Fitting a minibinder to acylphosphatase

This site on acylphosphatase poses a mixed chemical problem. A tryptophan, prolines and a leucine offer nonpolar surface in its loops, while arginines, lysines and backbone groups nearby need polar partners if they are to give up their water. The binder is a 70-residue miniprotein that meets this surface with two helices and a strand. All structures and binding effects described here are computed, and none has been measured.

Target sequence: MKSCVHVIITGRVQGVWFRASTKQKAKQLKLDGWVRNNPDGNVEAVFEGDESLIKEMLKWCHSGPPLAKVTNVEVNYEEPSNGFDGFFIK

Starting binder: SNEEDKALYIEDIEEGARFLMKAMKKLAKMSSESEEAEVVVGGQLISRKLVAAGKKLFRELMKELAEESQ

The predicted pose of the binder on its target:
């Protein structure tokens, strides 16, 4: 079953390879979408793909890369767009 | 991958590398060689163990960057 999630990751999450690590993990899980650094210091991402693999991705987001300190992960499920072709940093 | 994606990927790698390098320089000045020896970088406690994990991740990210440069 295909799902899409919009995620806001809060904490010490910028400047610690979160974007690159998120892309690496998403590609391993065959998820499409994007990740970016927001001006407020949060990391924002969209993941689209198989629901079971999205759940694995979200589990990873609660820890992130080794140098990150994640304090919150806000998740909002959305309708799949089918408009993504790969996973990108933006 | 597009050029914008690659540029932002490189930017992310460089930012984290600068952070890690700062921690390594501070740890190099310490007399203790303990894996649990810690330094403060950017308001964070960074141990030798955490630096080792960071170095491993850095190598993985550089490998992926090299693969996408083709």
């Amino acid at each position: 079953m295909k799902s899409c999630v919009h995620v806001i990751i809060t904490g010490r999450v910028q400047g610690v390879w979160f974007r690159a690590s998120t892309k690496q993990k998403a590609k391993q899980l065959k998820l499409d979408g994007w990740v970016r650094n927001n001006p407020d210091g949060n990391v924002e991402a969209v993941f689209e793909g198989d629901e079971s693999l999205i759940k694995e991705m979200l589990k990873w987001c609660h820890s992130g890369p080794p140098l990150a300190k994640v304090t919150n992960v806000e998740v909002n499920y959305e309708e799949p767009s089918n408009g993504f072709d790969g996973f990108f940093i933006k | 991958s597009n050029e914008e994606d690659k540029a932002l990927y490189i930017e992310d790698i460089e930012e984290g590398a600068r952070f890690l390098m700062k921690a390594m320089k501070k740890l190099a000045k310490m007399s203790s060689e303990s894996e649990e020896a810690e330094v403060v970088v950017g308001g964070q406690l960074i141990s030798r163990k955490l630096v080792a994990a960071g170095k491993k991740l850095f190598r993985e990210l550089m490998k992926e960057l090299a693969e996408e440069s083709q």

Each variant is made from, and compared with, the parent sequence, meaning the best design so far. Swaps always refer to the binder.

1. The first variant combines Y9W, E11L, G54E and L61R. In helix 1, Y9 rests against target A20, K23 and I89, and E11 pairs with target R19. In helix 2, G54 grazes target W17, and L61 covers target W17 and A20. For these swaps, the model expects binding to fall sharply. No reliable complex emerges. Placing two charges beside the tryptophan may be costly, but no swap is tested alone here.

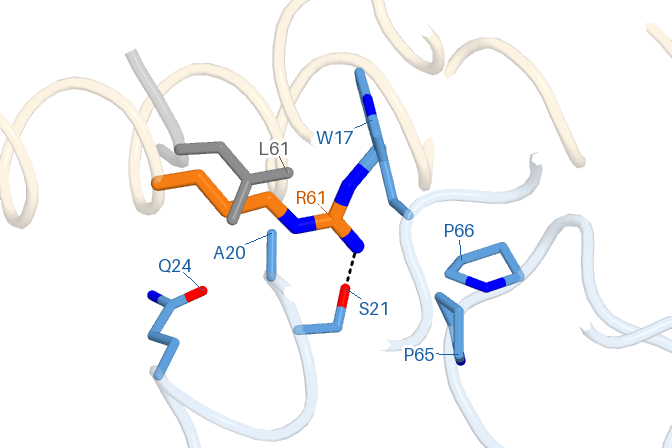
L61R, with the old side chain in gray, the new in orange, and target residues including W17, A20 and Q24 in blue. Dashes in these pictures mark polar contacts in a single prediction; the description keeps to bonds found in a majority of the models.

2. Next come Y9F, G16V and Q44W. Y9 contacts target A20, K23 and I89, G16 in helix 1 skims target G15 and W17, and Q44 in strand 2 lies against target R12. From what the model says, the trio likely diminishes binding greatly. The binder finds no convincing placement, perhaps because valine and tryptophan need more room than is available.

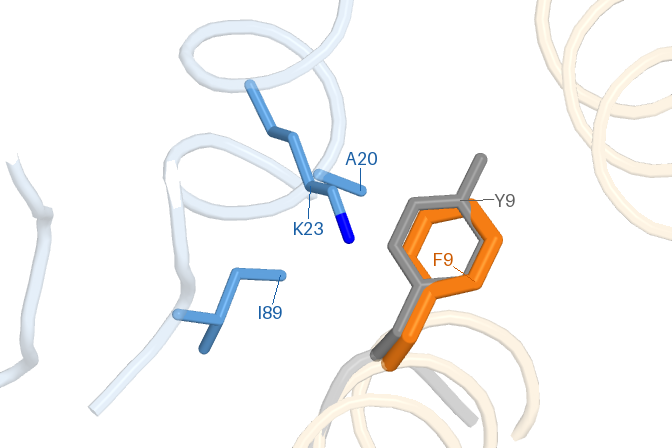
Y9F beside target A20, K23 and I89.

3. F58M changes a helix 2 ring that leans on target W17. Computed for F58M: essentially unaltered binding to the target. Methionine keeps that contact, and binder L61 now reaches target Q24. A flexible nonpolar chain apparently serves as well as the ring, and the parent sequence stays.

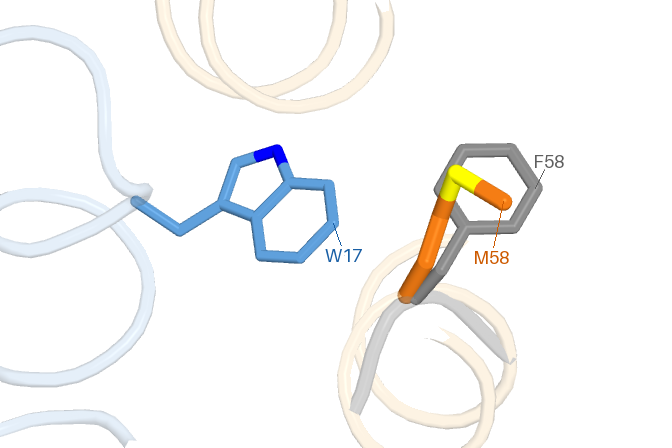
F58M beside target W17.

4. This variant carries D5A, E15W and G42D. In helix 1, D5 pairs with target K23, touches target F88 and hydrogen-bonds to the target I89 backbone, while E15 pairs with target R19. Loop residue G42 grazes target R12. In this binder, the combination reduces predicted binding. A5 loses the aspartate's interactions, W15 trades its salt bridge for contact with target Q14 and G15, and D42 stays marginal. The lost polar contacts may outweigh new hydrogen bonds from binder Q44 and E60.

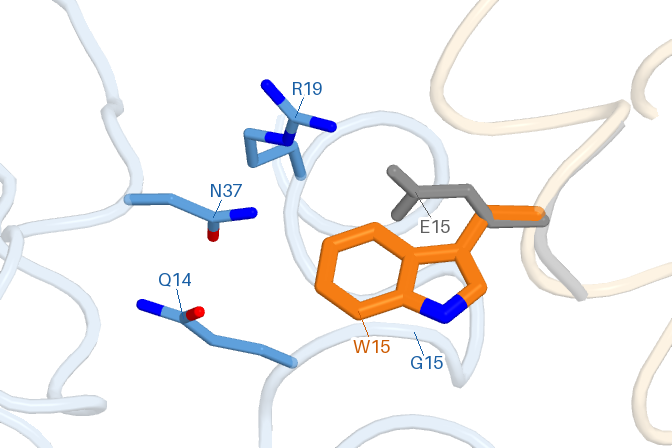
E15W near target Q14, G15 and R19.

5. E60S shortens a helix 2 residue that scarcely meets target Q24. The swap boosts predicted affinity for the target. Serine hydrogen-bonds to Q24, suggesting that a short polar group fits this spacing better than a long, mobile one. E60S joins the parent sequence.

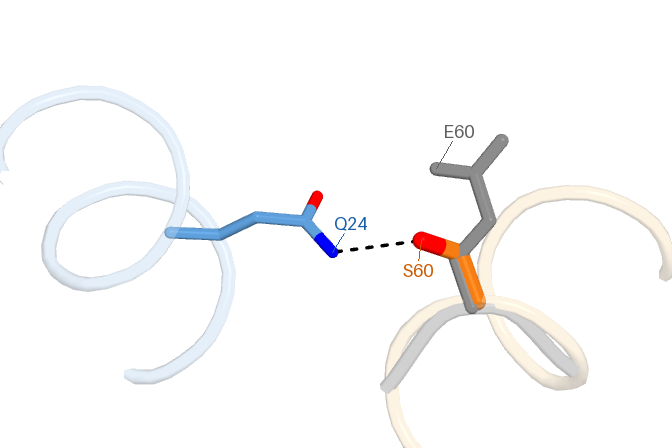
E60S beside target Q24.

6. Q44L, I46S, F58I and E64K arrive together. Q44 touches target R12 and hydrogen-bonds to the backbone of target L67, which its strand neighbour I46 brushes. In helix 2, F58 meets target W17 and E64 hydrogen-bonds to target Q24. The model expects binding to drop steeply, and gives no dependable structure. Leucine cannot make glutamine's hydrogen bond, and lysine may be repelled by target K23 and K27.

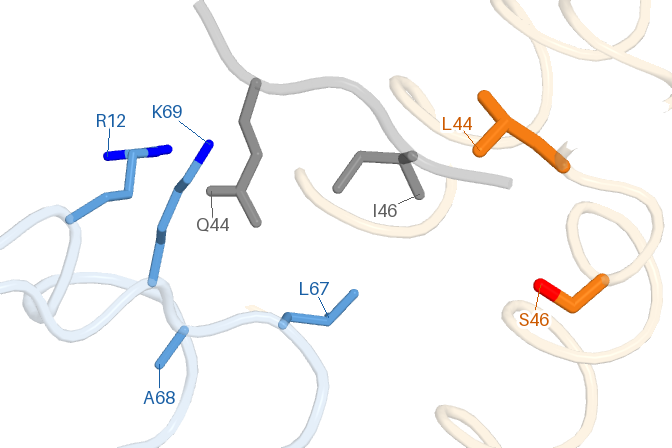
Q44L and I46S, overlaid on the parent's pose, near target R12 and L67.

7. The swaps are L8V, E15L, F58Q and L61E. L8 in helix 1 contacts target I89 and K90, E15 meets target G15 and R19, and F58 and L61 both rest on target W17. From what the model says, this set likely weakens binding severely. The bound arrangement is uncertain, but surrounding the tryptophan with polar groups is a plausible cause.

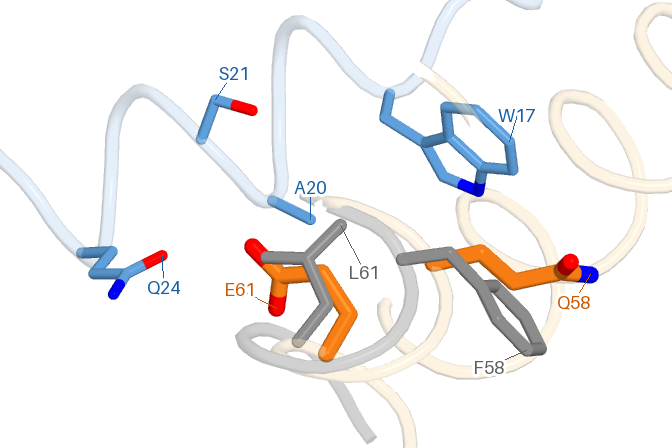
L61E and F58Q near target W17, A20 and Q24.

8. D12E accompanies L20T, L50Y and L57V. D12 in helix 1 forms a salt bridge with target R19 and hydrogen-bonds to the target backbone at R19 and A20. L20 in helix 1 and L57 in helix 2 contact target W17, while L50 in helix 2 covers target P66 and L67. Computed for this variant: much weaker binding. E12 keeps the salt bridge with shifted backbone bonds, and V57 still meets the tryptophan, but T20 and Y50 make only glancing contact. Lost nonpolar packing or the longer acid could be responsible.

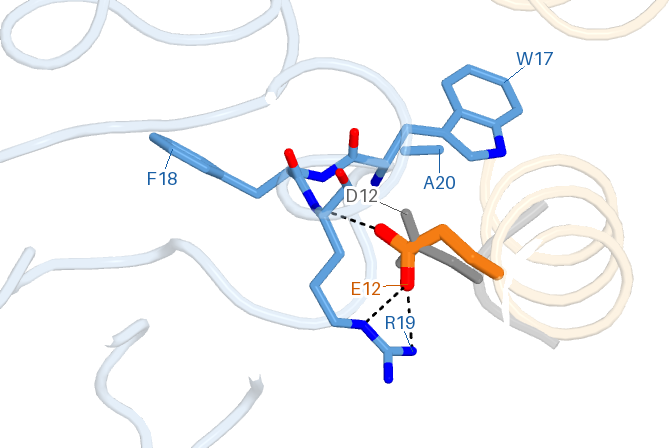
D12E beside target W17, F18, R19 and A20.

9. G54V adds a side chain where helix 2 just brushes target W17. In this binder, the swap greatly reduces predicted binding. Valine contacts target W17 and L67, while binder L20 loses its contact with the tryptophan. Glycine probably leaves space that the target needs, so a new contact can signal crowding.

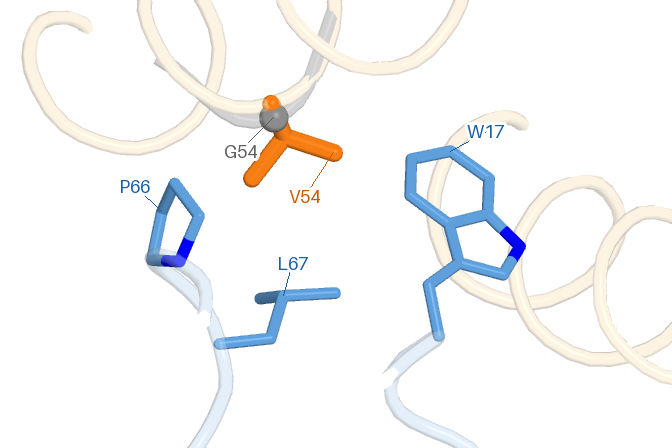
G54V among target W17, P66 and L67.

10. E11W replaces an acid that, in the current parent, only skirts target R19. The swap severely compromises modelled affinity. Tryptophan hardly touches R19 either, so the contacts do not explain the loss, though longer-range charge attraction might contribute.

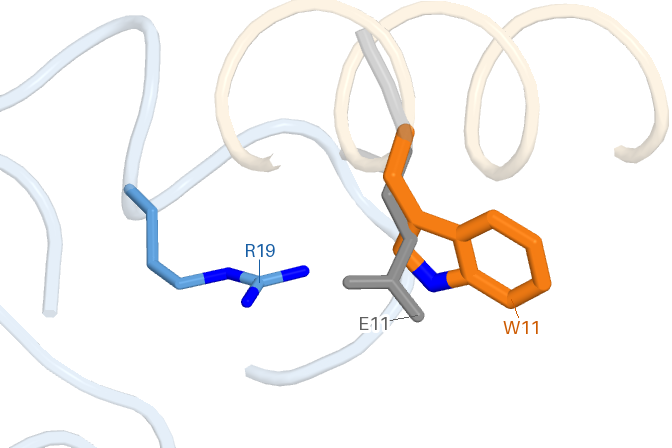
E11W beside target R19.

11. E64Q removes the charge from a residue that lies against target Q24 and hydrogen-bonds to it. For E64Q, the model expects binding to hold. Glutamine preserves both interactions, and the binder's S60 backbone gains a bond to Q24. The charge seems dispensable, but the swap is not carried forward.

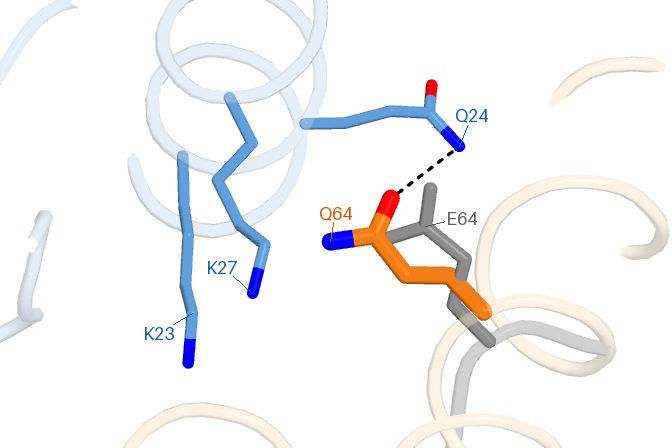
E64Q near target K23, Q24 and K27.

12. E15Y alters the glutamate that touches target G15 and pairs with target R19. From what the model says, it likely diminishes binding. Tyrosine retains the glycine contact but cannot form the salt bridge. As with E15W, an aromatic ring seems a poor substitute for an acid near this arginine.

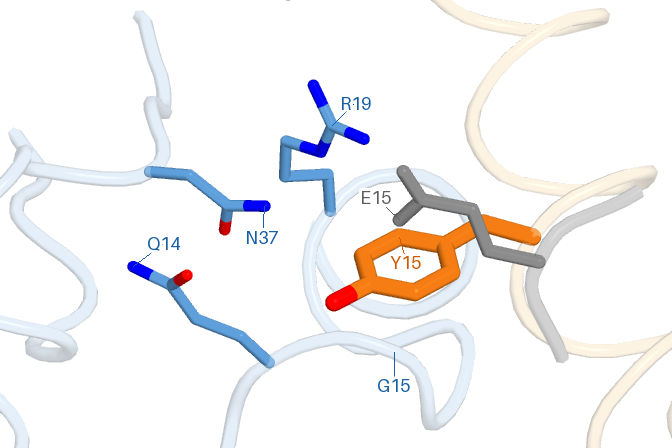
E15Y near target Q14, G15 and R19.

13. This variant joins N2G, Q44E and E68V. N2 in helix 1 grazes target F88, Q44 engages target R12 and the L67 backbone, and E68 in helix 2 pairs with target K27. Computed for the three: weaker binding. G2 and V68 make no lasting contact, and E44 touches R12 without a salt bridge or the former backbone bond. Losing that bond or the K27 pairing could account for the decline.

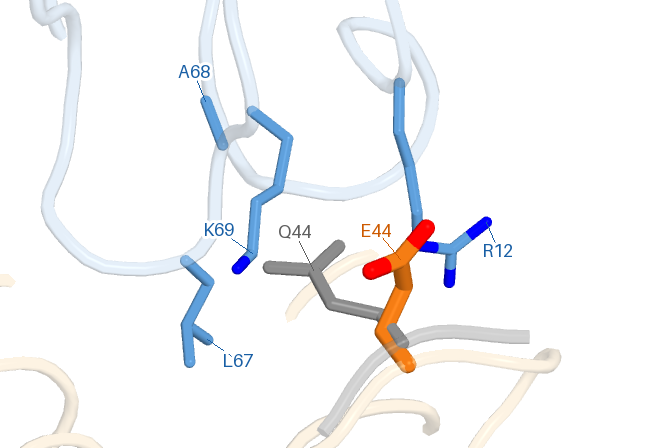
Q44E near target R12, L67 and K69.

14. D12V changes the aspartate that sits against target W17, R19 and A20, bonding to both arginine and backbone. In this binder, the swap drastically reduces predicted binding, leaving no trustworthy complex. Valine's side chain can neither accept hydrogen bonds nor balance charge, so this single swap points to D12 as an anchor.

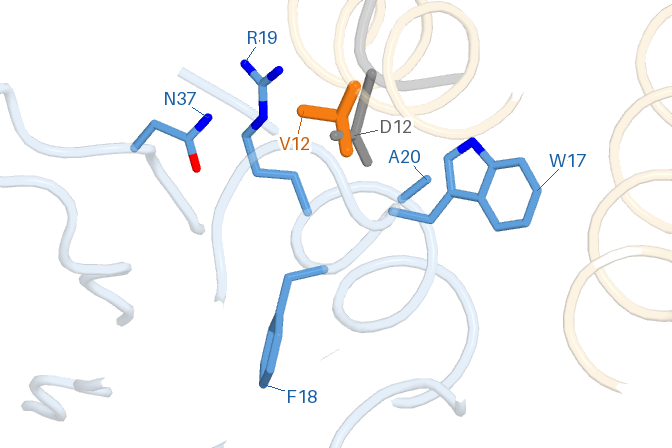
D12V, overlaid on the parent's pose, near target W17, R19 and A20.

15. F19L, A53E and K56V come as a set. F19 in helix 1 lies on target R12 and L67. In helix 2, A53 meets target P66, and K56 has no persistent partner. The swaps boost predicted affinity, and all enter the parent sequence. L19 makes only light contact, E53 stays on P66, and the binder's G43 backbone gains a hydrogen bond to target R12, although binder L20 no longer rests on target W17. The smaller leucine may let the loop settle, but the credit cannot be assigned.

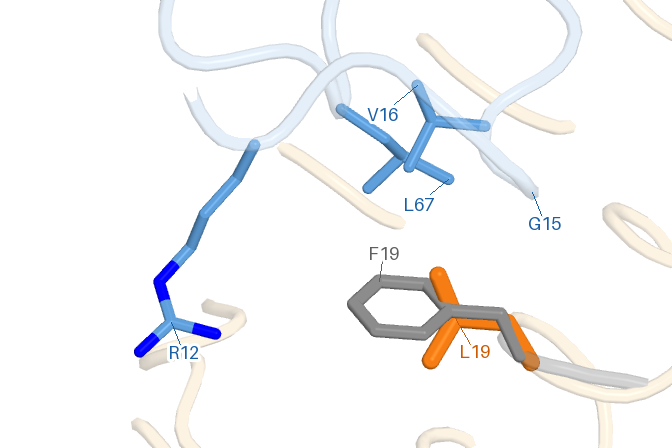
F19L among target R12, G15, V16 and L67.

16. L50N puts an amide where leucine rests on target P66. The model expects binding to stay about level. Asparagine hydrogen-bonds to the P66 backbone, binder E15 pairs with target R19, and binder L19 and L20 gain packing, while the G43 bond disappears. These changes may cancel out, and the parent keeps L50.

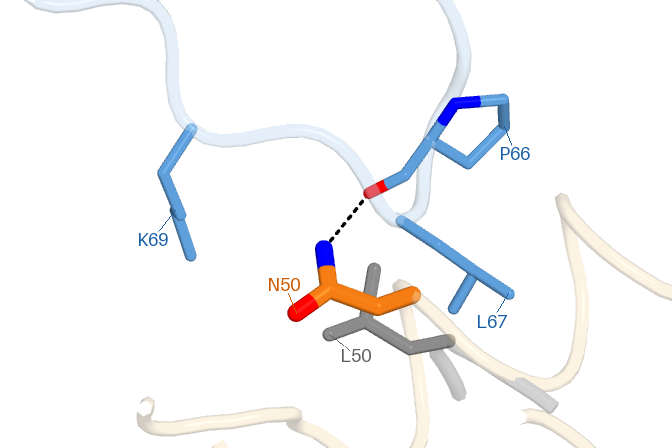
L50N near target P66, L67 and K69.

17. Here the swaps are D5L, D12I, G16E and E53I. D5 and D12 pair with target K23 and R19 respectively and bond to the target backbone. G16 skims target G15 and W17, and E53 meets target P66. From what the model says, binding likely diminishes greatly. No credible placement is found. Losing D12 could suffice, judging by D12V, though the other swaps may contribute.

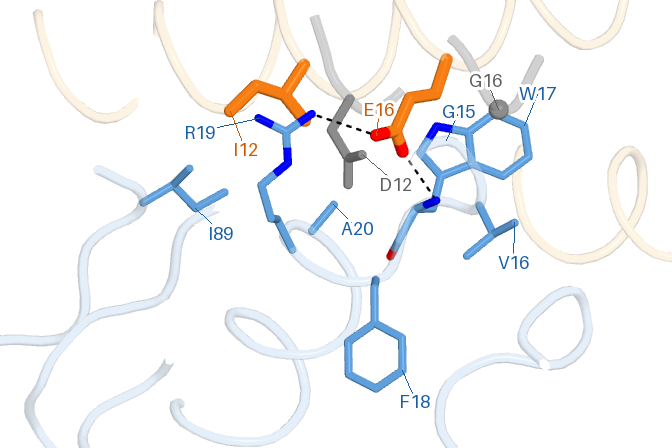
D12I and G16E near target G15, W17, R19 and A20.

18. D5S, Y9L, A17G and E64M are combined. D5 engages target K23, F88 and I89, Y9 contacts target A20, K23 and I89, A17 in helix 1 grazes target W17, and E64 bonds to target Q24 and K27. Computed for this variant: tighter binding, making it the parent sequence. S5 loses the salt bridge but keeps the F88 contact and I89 backbone bond, L9 still covers A20 and I89, and G17 remains peripheral. M64 lies along target K23 and Q24, and binder E68 also packs against K23. This packing may repay the lost polar contacts, though no swap is isolated.

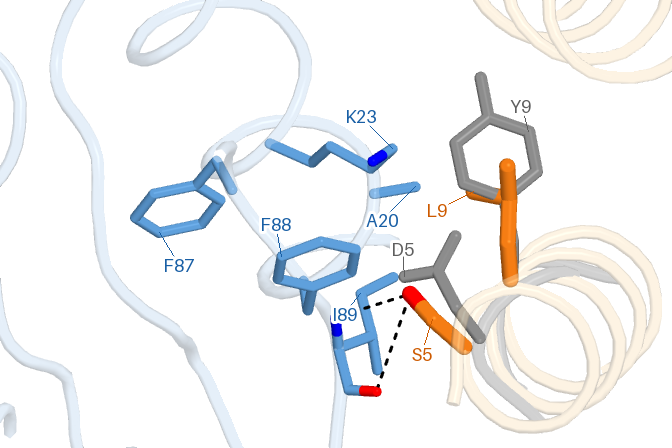
D5S and Y9L near target A20, K23, F88 and I89.

19. F58M is tried in the new parent, where F58 still leans on target W17. In this binder, the swap does not appreciably alter predicted binding. Methionine again preserves the contact, suggesting that nonpolar surface matters more than aromaticity here. The parent keeps F58.

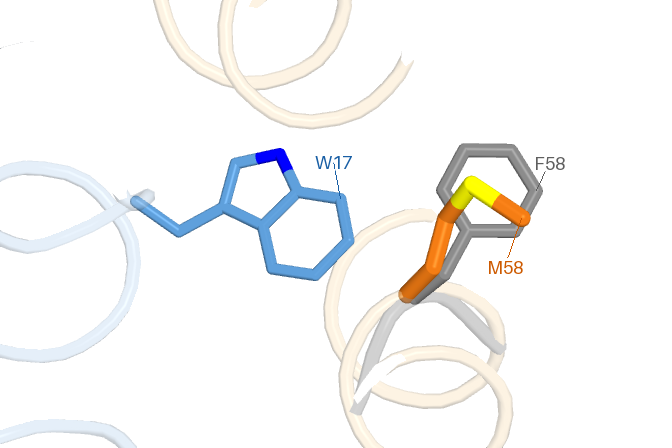
F58M next to target W17.

The best design carries D5S, Y9L, A17G, F19L, A53E, K56V, E60S and E64M. It is predicted to bind far better than the start, with a confidently modelled interface.

Final binder: SNEESKALLIEDIEEGGRLLMKAMKKLAKMSSESEEAEVVVGGQLISRKLVAEGKVLFRSLMKMLAEESQ

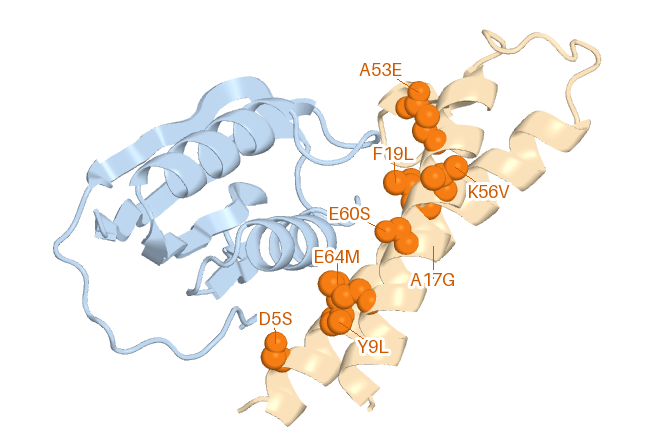
The final complex, with the target in pale blue, the binder in pale orange and side chains that differ from the start as orange spheres.

The predictions favor a polar anchor beside a nonpolar pocket. Aspartate at binder position 12 engages target R19 and the adjoining backbone, while binder L57, L61 and either phenylalanine or methionine at 58 surround target W17. Glycine at 54 appears to leave necessary room. The same may hold at 16, which changes only alongside other swaps. Glutamates at 11 and 15 fare better than the aromatics tried, although neither forms a salt bridge in the final model.

Around this core, the model favors serine at binder position 60 for target Q24, and glutamine at 44 for target R12 and the L67 backbone. Binder S5, L8 and L9 meet the target's tail around I89, binder I46, L50 and E53 cover target P66 and L67, and binder E68 pairs with target K23 and K27. Position 50 also accepts asparagine, and 64 needs no charge. The predictions argue against a nonpolar residue at 12, added bulk at 54 and, on the weaker evidence of combined swaps, charged side chains around the target's tryptophan.